# Mutating an antibody Fv against a LysR family regulator

How does an antibody cover a patch of helices and loops where oily side chains lie among acidic and basic ones? Burying the oily groups is favorable, but any charge buried with them needs a partner to replace its water. The target here was a LysR family transcriptional regulator from Aggregatibacter, possibly a single domain of it.

Target sequence: MSRMKNRFETLKIFCSLAETLQFKETANRLAVSPPVVTRTIAELEDYLGEPLFQRNTRQVRLTDFGEQFLPEAQALLAANAYLFLENNAKKMT

Starting Fv: VH: QVQLVQSGAEVKKPGASVKVSCKASGYTFTIYRMHWVRQAPGQRLEWMGWIVPYSGRTKYSQKFQGRVTITRDTSASTAYMELSSLRSEDTAVYYCAGALLSLFLLLVIVYWGQGTLVTVSS VL: DIQMTQSPSTLSASVGDRVTITCRASQSIDSFLAWYQQKPGKAPKLLIYDYNILQSGVPSRFSGSGSGTEFTLTISSLQPDDFATYYCQQAFSTPWTFGQGTKVEIK

All structures and changes in binding below came from computation, not measurement. H: and L: mark the antibody's heavy and light chains, numbered sequentially, and residues without a prefix belong to the target. A script chose the mutations, and each round was compared with the reference, the best design up to then.

## Round 1: H:I31->Q and H:L106->F

H:I31 in CDR-H1 rested against F65, Q68, F69 and E72. H:L106 in CDR-H3 touched R7 and hydrogen-bonded through its backbone to Y47. The variant ranked lower and could not be placed reliably. A polar amide may have suited the aromatic patch poorly, though the bulkier phenylalanine could also have been responsible.

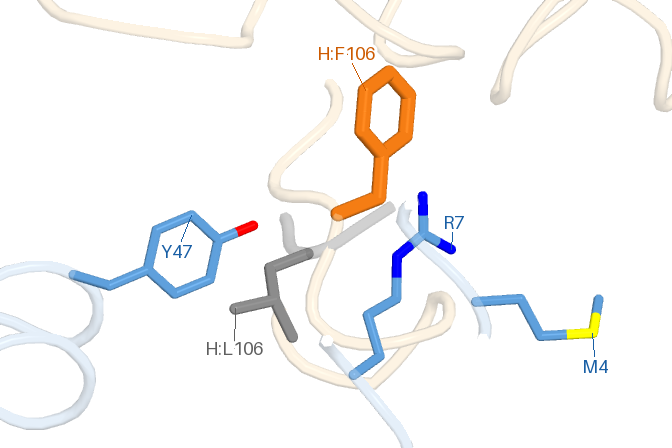
H:L106->F near M4, R7 and Y47, with the old side chain gray, the new one orange and target residues blue. Throughout, dashed lines are the polar contacts of just the one model drawn; a bond that most other predictions lack is treated as absent in the text.

## Round 2: H:Y54->D and H:L103->Q

H:Y54 in CDR-H2 lay against E50 and F65, and H:L103 in CDR-H3 against N80. The predicted effect was negative, and the binding geometry was uncertain. Putting a carboxylate beside E50 was a plausible cause, but was not tested alone.

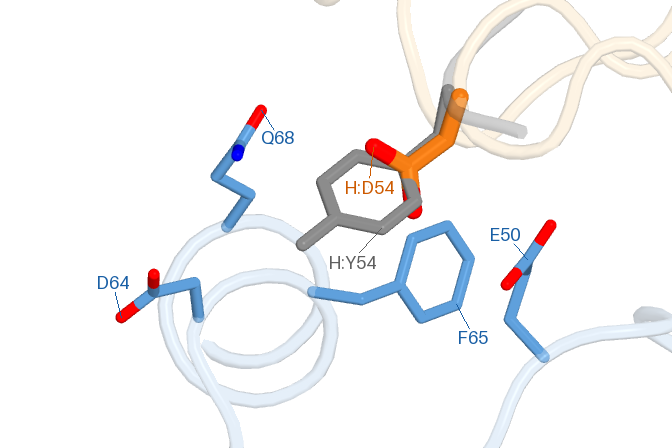
H:Y54->D laid onto the earlier pose, with E50, D64, F65 and Q68.

## Round 3: H:L103->N

The leucine touching N80 was now changed alone. The design ranked higher and became the reference. Asparagine found no stable partner, but H:F104 gained contact with L83 and H:V52 with G49. Perhaps the smaller, polar residue let the loop settle differently.

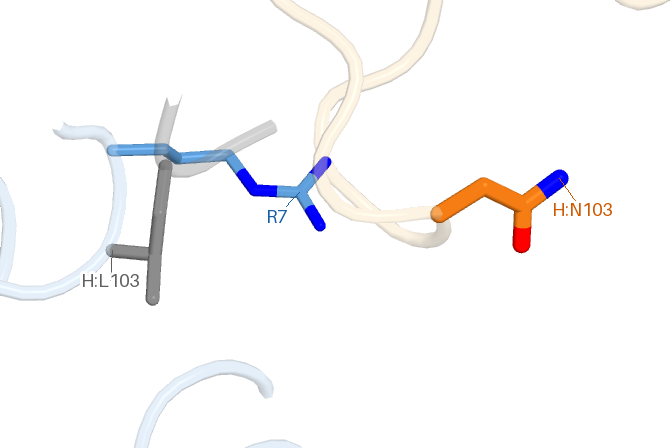
H:L103->N near R7, with the old binder laid onto the new pose.

## Round 4: H:R33->A and H:N103->V

H:R33 in CDR-H1 hydrogen-bonded to the backbone of D46 and Y47, while H:N103 had no persistent contact. A large predicted loss followed, with no trustworthy pose. Alanine could not replace arginine's hydrogen bonds, although the β-branched valine may also have disturbed CDR-H3.

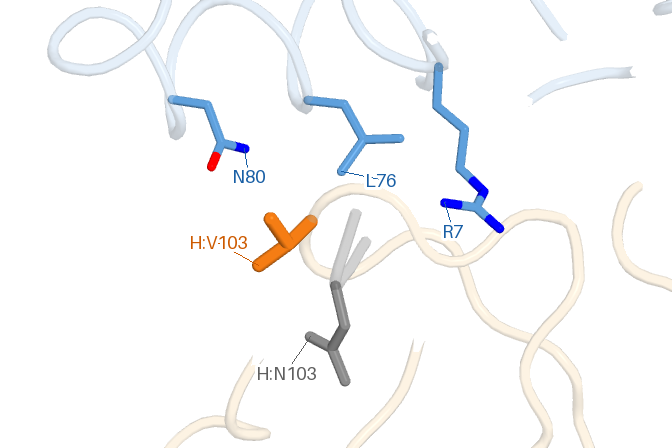
H:N103->V with R7, L76 and N80.

## Round 5: H:L106->M and L:S31->I

H:L106 touched M4 and R7 and kept its backbone bond to Y47. L:S31 in CDR-L1 had no regular partner. Predicted affinity was essentially unchanged, and the reference stayed. Methionine only grazed M4 and Y47, isoleucine remained unengaged, and H:F104 left L83, suggesting that the lost contacts mattered little in this pose.

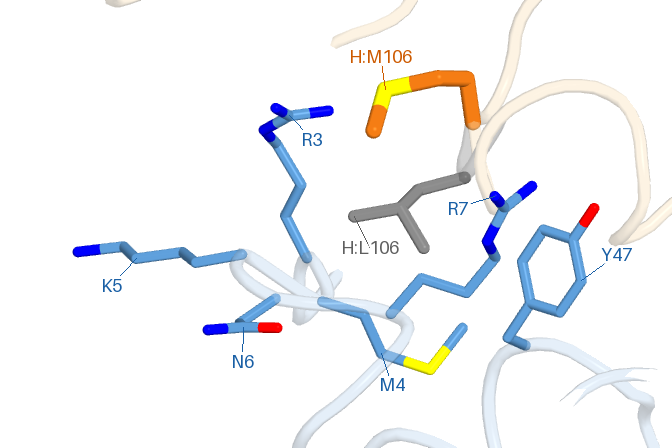
H:L106->M with R3, M4, K5, R7 and Y47.

## Round 6: H:N103->R

H:N103 still lacked a consistent contact. With arginine there, the design ranked far lower. Its backbone bonded to N80, and H:L105 reached R7, F8 and L11, so the contacts did not explain the drop. A positive charge near R7 may have been unfavorable.

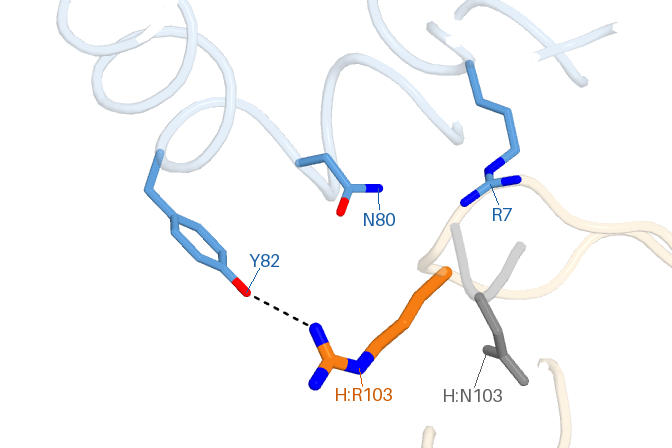
H:N103->R with R7, N80 and Y82.

## Round 7: H:S102->N and H:L107->D

Within CDR-H3, H:S102 brushed L76 and H:L107 leaned on Y47. The predicted gain was large, and both mutations entered the reference.

The pose shifted. H:D107 formed a salt bridge with R3, while H:N102 only skimmed L76 and N80. H:F104 gained L11 and L44, H:R33 gained M1, and H:L101 left F69 and L76. Charge pairing and better burial of the phenylalanine were likely contributors, though neither mutation was isolated.

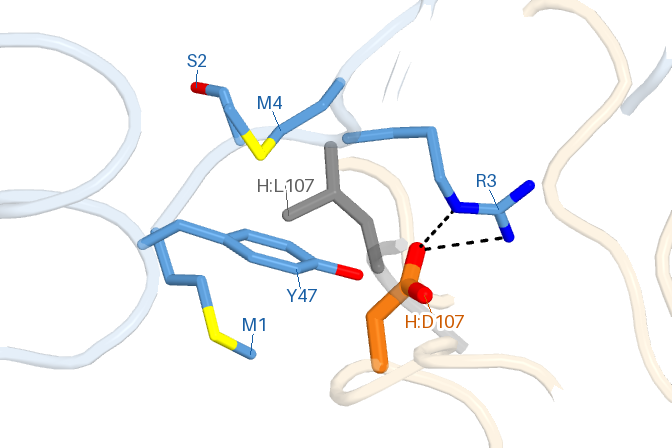
H:L107->D with M1, S2, R3, M4 and Y47.

## Round 8: H:V52->T and H:R57->N

In CDR-H2, H:V52 sat against E50, while H:R57 made a salt bridge with E50 and bonded to the backbone of G49. Predicted affinity was higher, and the pair was carried forward.

H:T52 hydrogen-bonded to E50, whereas H:N57 only grazed G49. H:Y32 settled against E72 and H:L106 against L48, while H:T28 lost its bond to E72. Threonine probably offered the carboxylate a donor while preserving valine's shape.

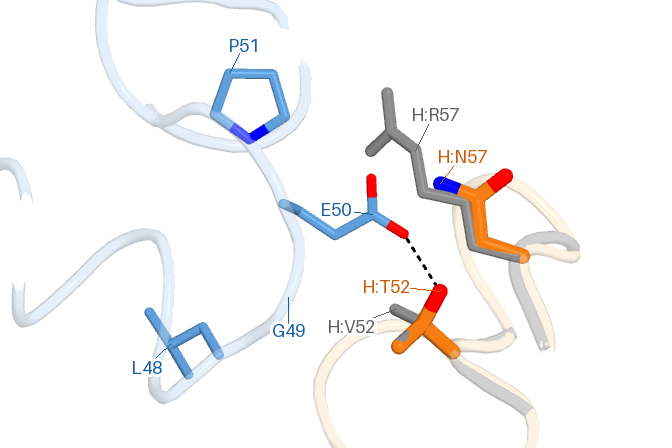
H:V52->T and H:R57->N with L48, G49, E50 and P51.

## Round 9: H:T52->V and L:F92->L

H:T52 was bonded to E50, and L:F92 in CDR-L3 had no lasting target contact. This pair ranked far lower. Valine touched E50 without bonding, H:S55 lost its backbone bond to E50, and H:R33 and H:W50 left M1. Leucine remained unengaged, so the missing hydroxyl was the likelier cause, though an indirect light-chain effect was possible.

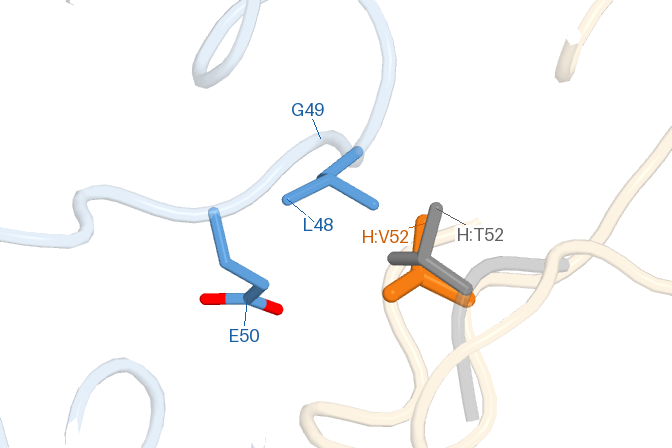
H:T52->V with L48, G49 and E50.

## Round 10: H:T52->N

Here the threonine bonded to E50 was replaced alone. The predicted effect was strongly negative. Asparagine kept a bond to E50, yet H:R33 lost D46, and both it and H:W50 lost M1. Together with the valine variant, this suggested that the position needed both a donor and threonine's compact, branched shape.

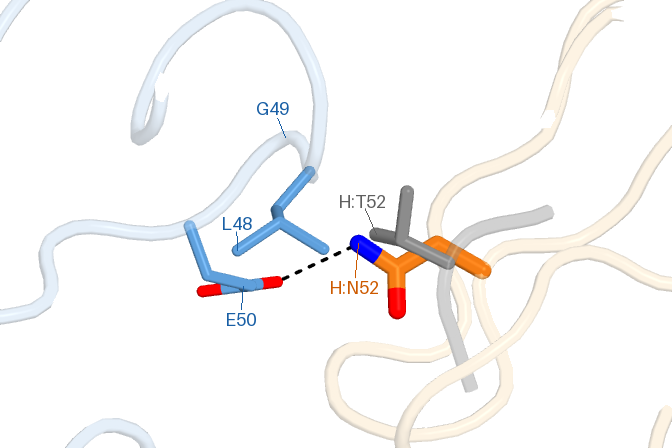
H:T52->N with L48, G49 and E50.

## Round 11: H:Y54->I and H:L105->F

H:Y54 covered E50, D64, F65 and Q68, and H:L105 in CDR-H3 lay along R3 and R7. Predicted affinity was much lower. Isoleucine retained only D64 and F65, and phenylalanine only R7. Despite new bonds from H:T28 to E72 and H:N57 to E50, contacts with M1 and D46 were lost. Either replacement may have fitted its surface less well.

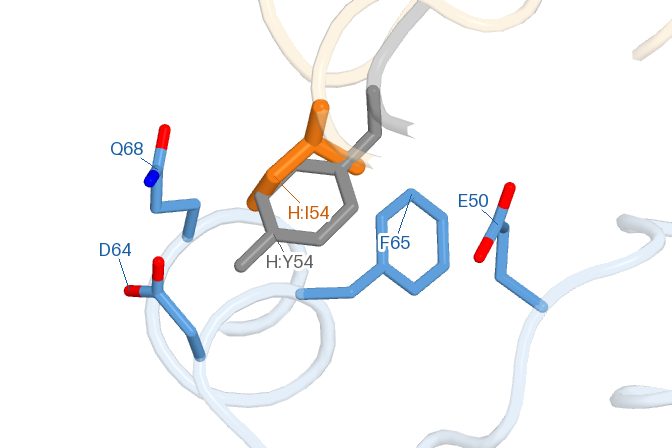
H:Y54->I with E50, D64, F65 and Q68.

## Round 12: H:V108->N and L:D50->N

H:V108 in CDR-H3 lightly touched R3, with which L:D50 in CDR-L2 formed a salt bridge. The result was a large predicted loss. Neither asparagine held onto the target, and H:F104 lost L44 and its backbone bond to Y47. Neutralizing a partner of R3 was a likely cause, although the two effects could not be separated.

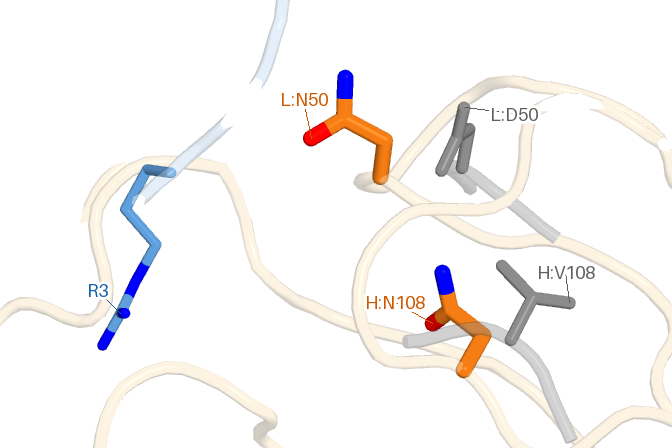
L:D50->N and H:V108->N with R3.

## Round 13: H:R33->E and H:W50->I

H:R33 bonded to the backbone of D46 and Y47, and both it and H:W50 in CDR-H2 touched M1. The variant ranked far below the reference. Both replacements still reached M1, but the bonds vanished, the pose moved, and H:F104 left L11 and L44. Glutamate, like alanine earlier, could not donate to backbone carbonyls, which may explain both results, though neither change was made alone.

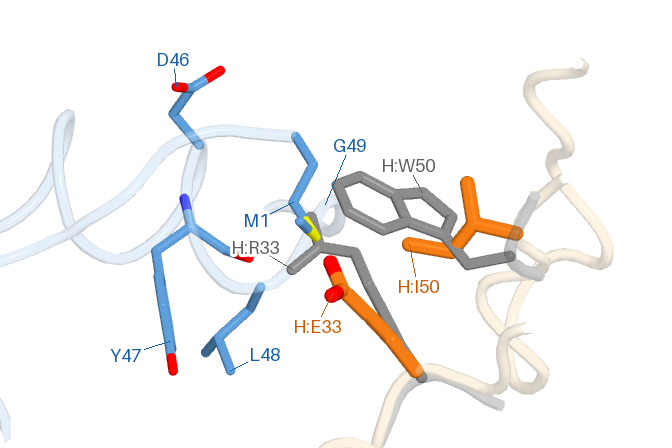
H:R33->E and H:W50->I with M1, D46, Y47, L48 and G49.

## Round 14: H:N103->P and H:L106->I

By now H:N103 made a backbone bond to R7. H:L106 touched Y47 and L48, with its own backbone bond to Y47. The predicted effect was sharply negative. Proline met F69 and L76 but lost the R7 bond, and isoleucine kept Y47 but lost L48, as did H:F104. Proline's rigidity or isoleucine's branching may have distorted the loop.

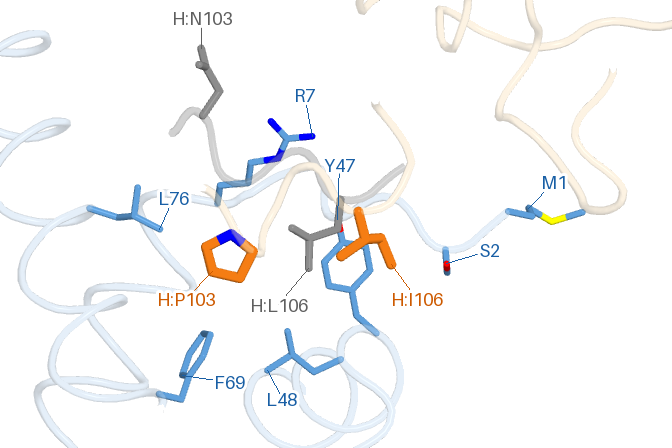
H:L106->I and H:N103->P with R7, Y47, L48, F69 and L76.

## Round 15: H:N103->L and H:F104->D

Next to H:N103 and its bond to R7, H:F104 nestled among M4, R7, L11, L44, Y47, L48, F69 and L76, also bonding to Y47 through its backbone. Predicted affinity was far lower. Leucine touched F8 and N80, while aspartate made only a backbone bond to R7. Emptying the hydrophobic pocket probably dominated, although leucine had also been less favorable than asparagine in round 3.

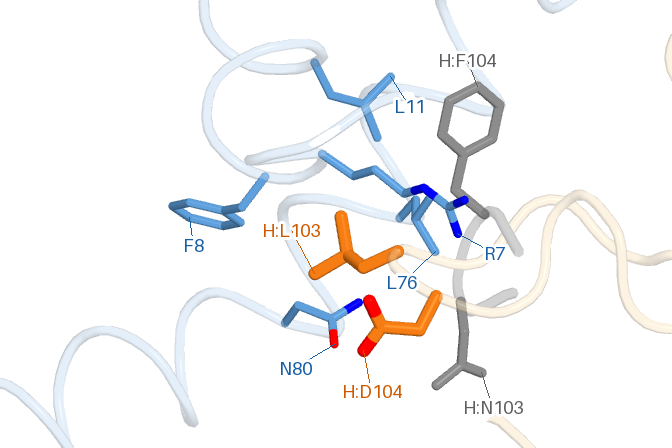
H:F104->D and H:N103->L with R7, F8, L11, L76 and N80, the old binder laid onto the new pose.

## Round 16: H:Y32->D and H:N103->A

H:Y32 in CDR-H1 lay against E72 and hydrogen-bonded to it, and H:N103 had its backbone bond to R7. The pair brought a large predicted loss. Neither new residue kept a target contact, and H:I31 lost F69, although L:D50 gained a salt bridge with R7. Aspartate may have been repelled by E72, and alanine may have changed the loop's shape.

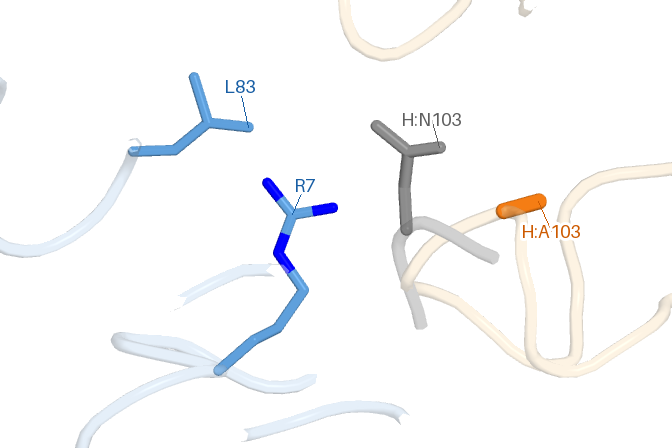
H:N103->A with R7 and L83.

## What the predictions favored for this target

The best design came from round 8 and carried H:V52->T, H:R57->N, H:S102->N, H:L103->N and H:L107->D. It ranked far higher than the start, with a confidently modelled interface.

Final Fv: VH: QVQLVQSGAEVKKPGASVKVSCKASGYTFTIYRMHWVRQAPGQRLEWMGWITPYSGNTKYSQKFQGRVTITRDTSASTAYMELSSLRSEDTAVYYCAGALLNNFLLDVIVYWGQGTLVTVSS VL: DIQMTQSPSTLSASVGDRVTITCRASQSIDSFLAWYQQKPGKAPKLLIYDYNILQSGVPSRFSGSGSGTEFTLTISSLQPDDFATYYCQQAFSTPWTFGQGTKVEIK

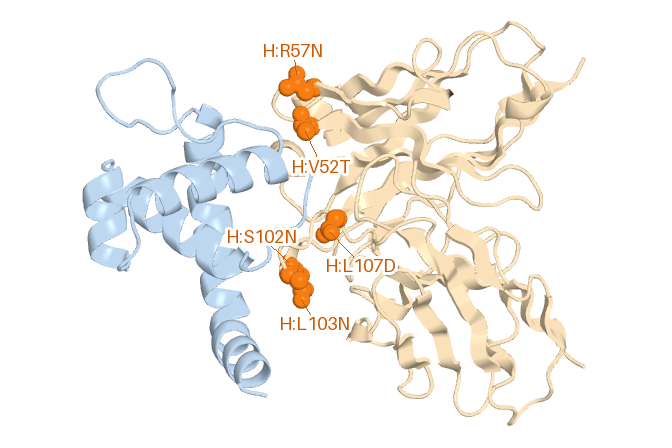
The final complex, with the target pale blue, the binder pale orange and side chains that differ from the start as orange spheres.

The predictions favored a hydrophobic center with matched polar partners around it, though much of the evidence came from paired mutations. The aromatic H:F104 filled the pocket lined by L11, L44, Y47, L48, F69 and L76, supported by H:L106 and by H:I31 on F65 and F69. The basic N-terminal stretch suited carboxylates, with H:D107 and L:D50 at R3 and L:D30 at K5.

The acidic side suited hydrogen-bond donors: H:R33 at the backbone of D46 and Y47, H:T52 and H:S55 at E50, and H:Y32 at E72. The broad ring of H:Y54 covered the surface around F65. Asparagine was preferred at H:103, possibly for loop shape.

The predictions argued against acids facing D46, E50 or E72, a charge in place of H:F104, arginine at H:103, and removing a partner of R3. At H:52, even keeping the hydrogen bond was not enough when the side chain's shape changed.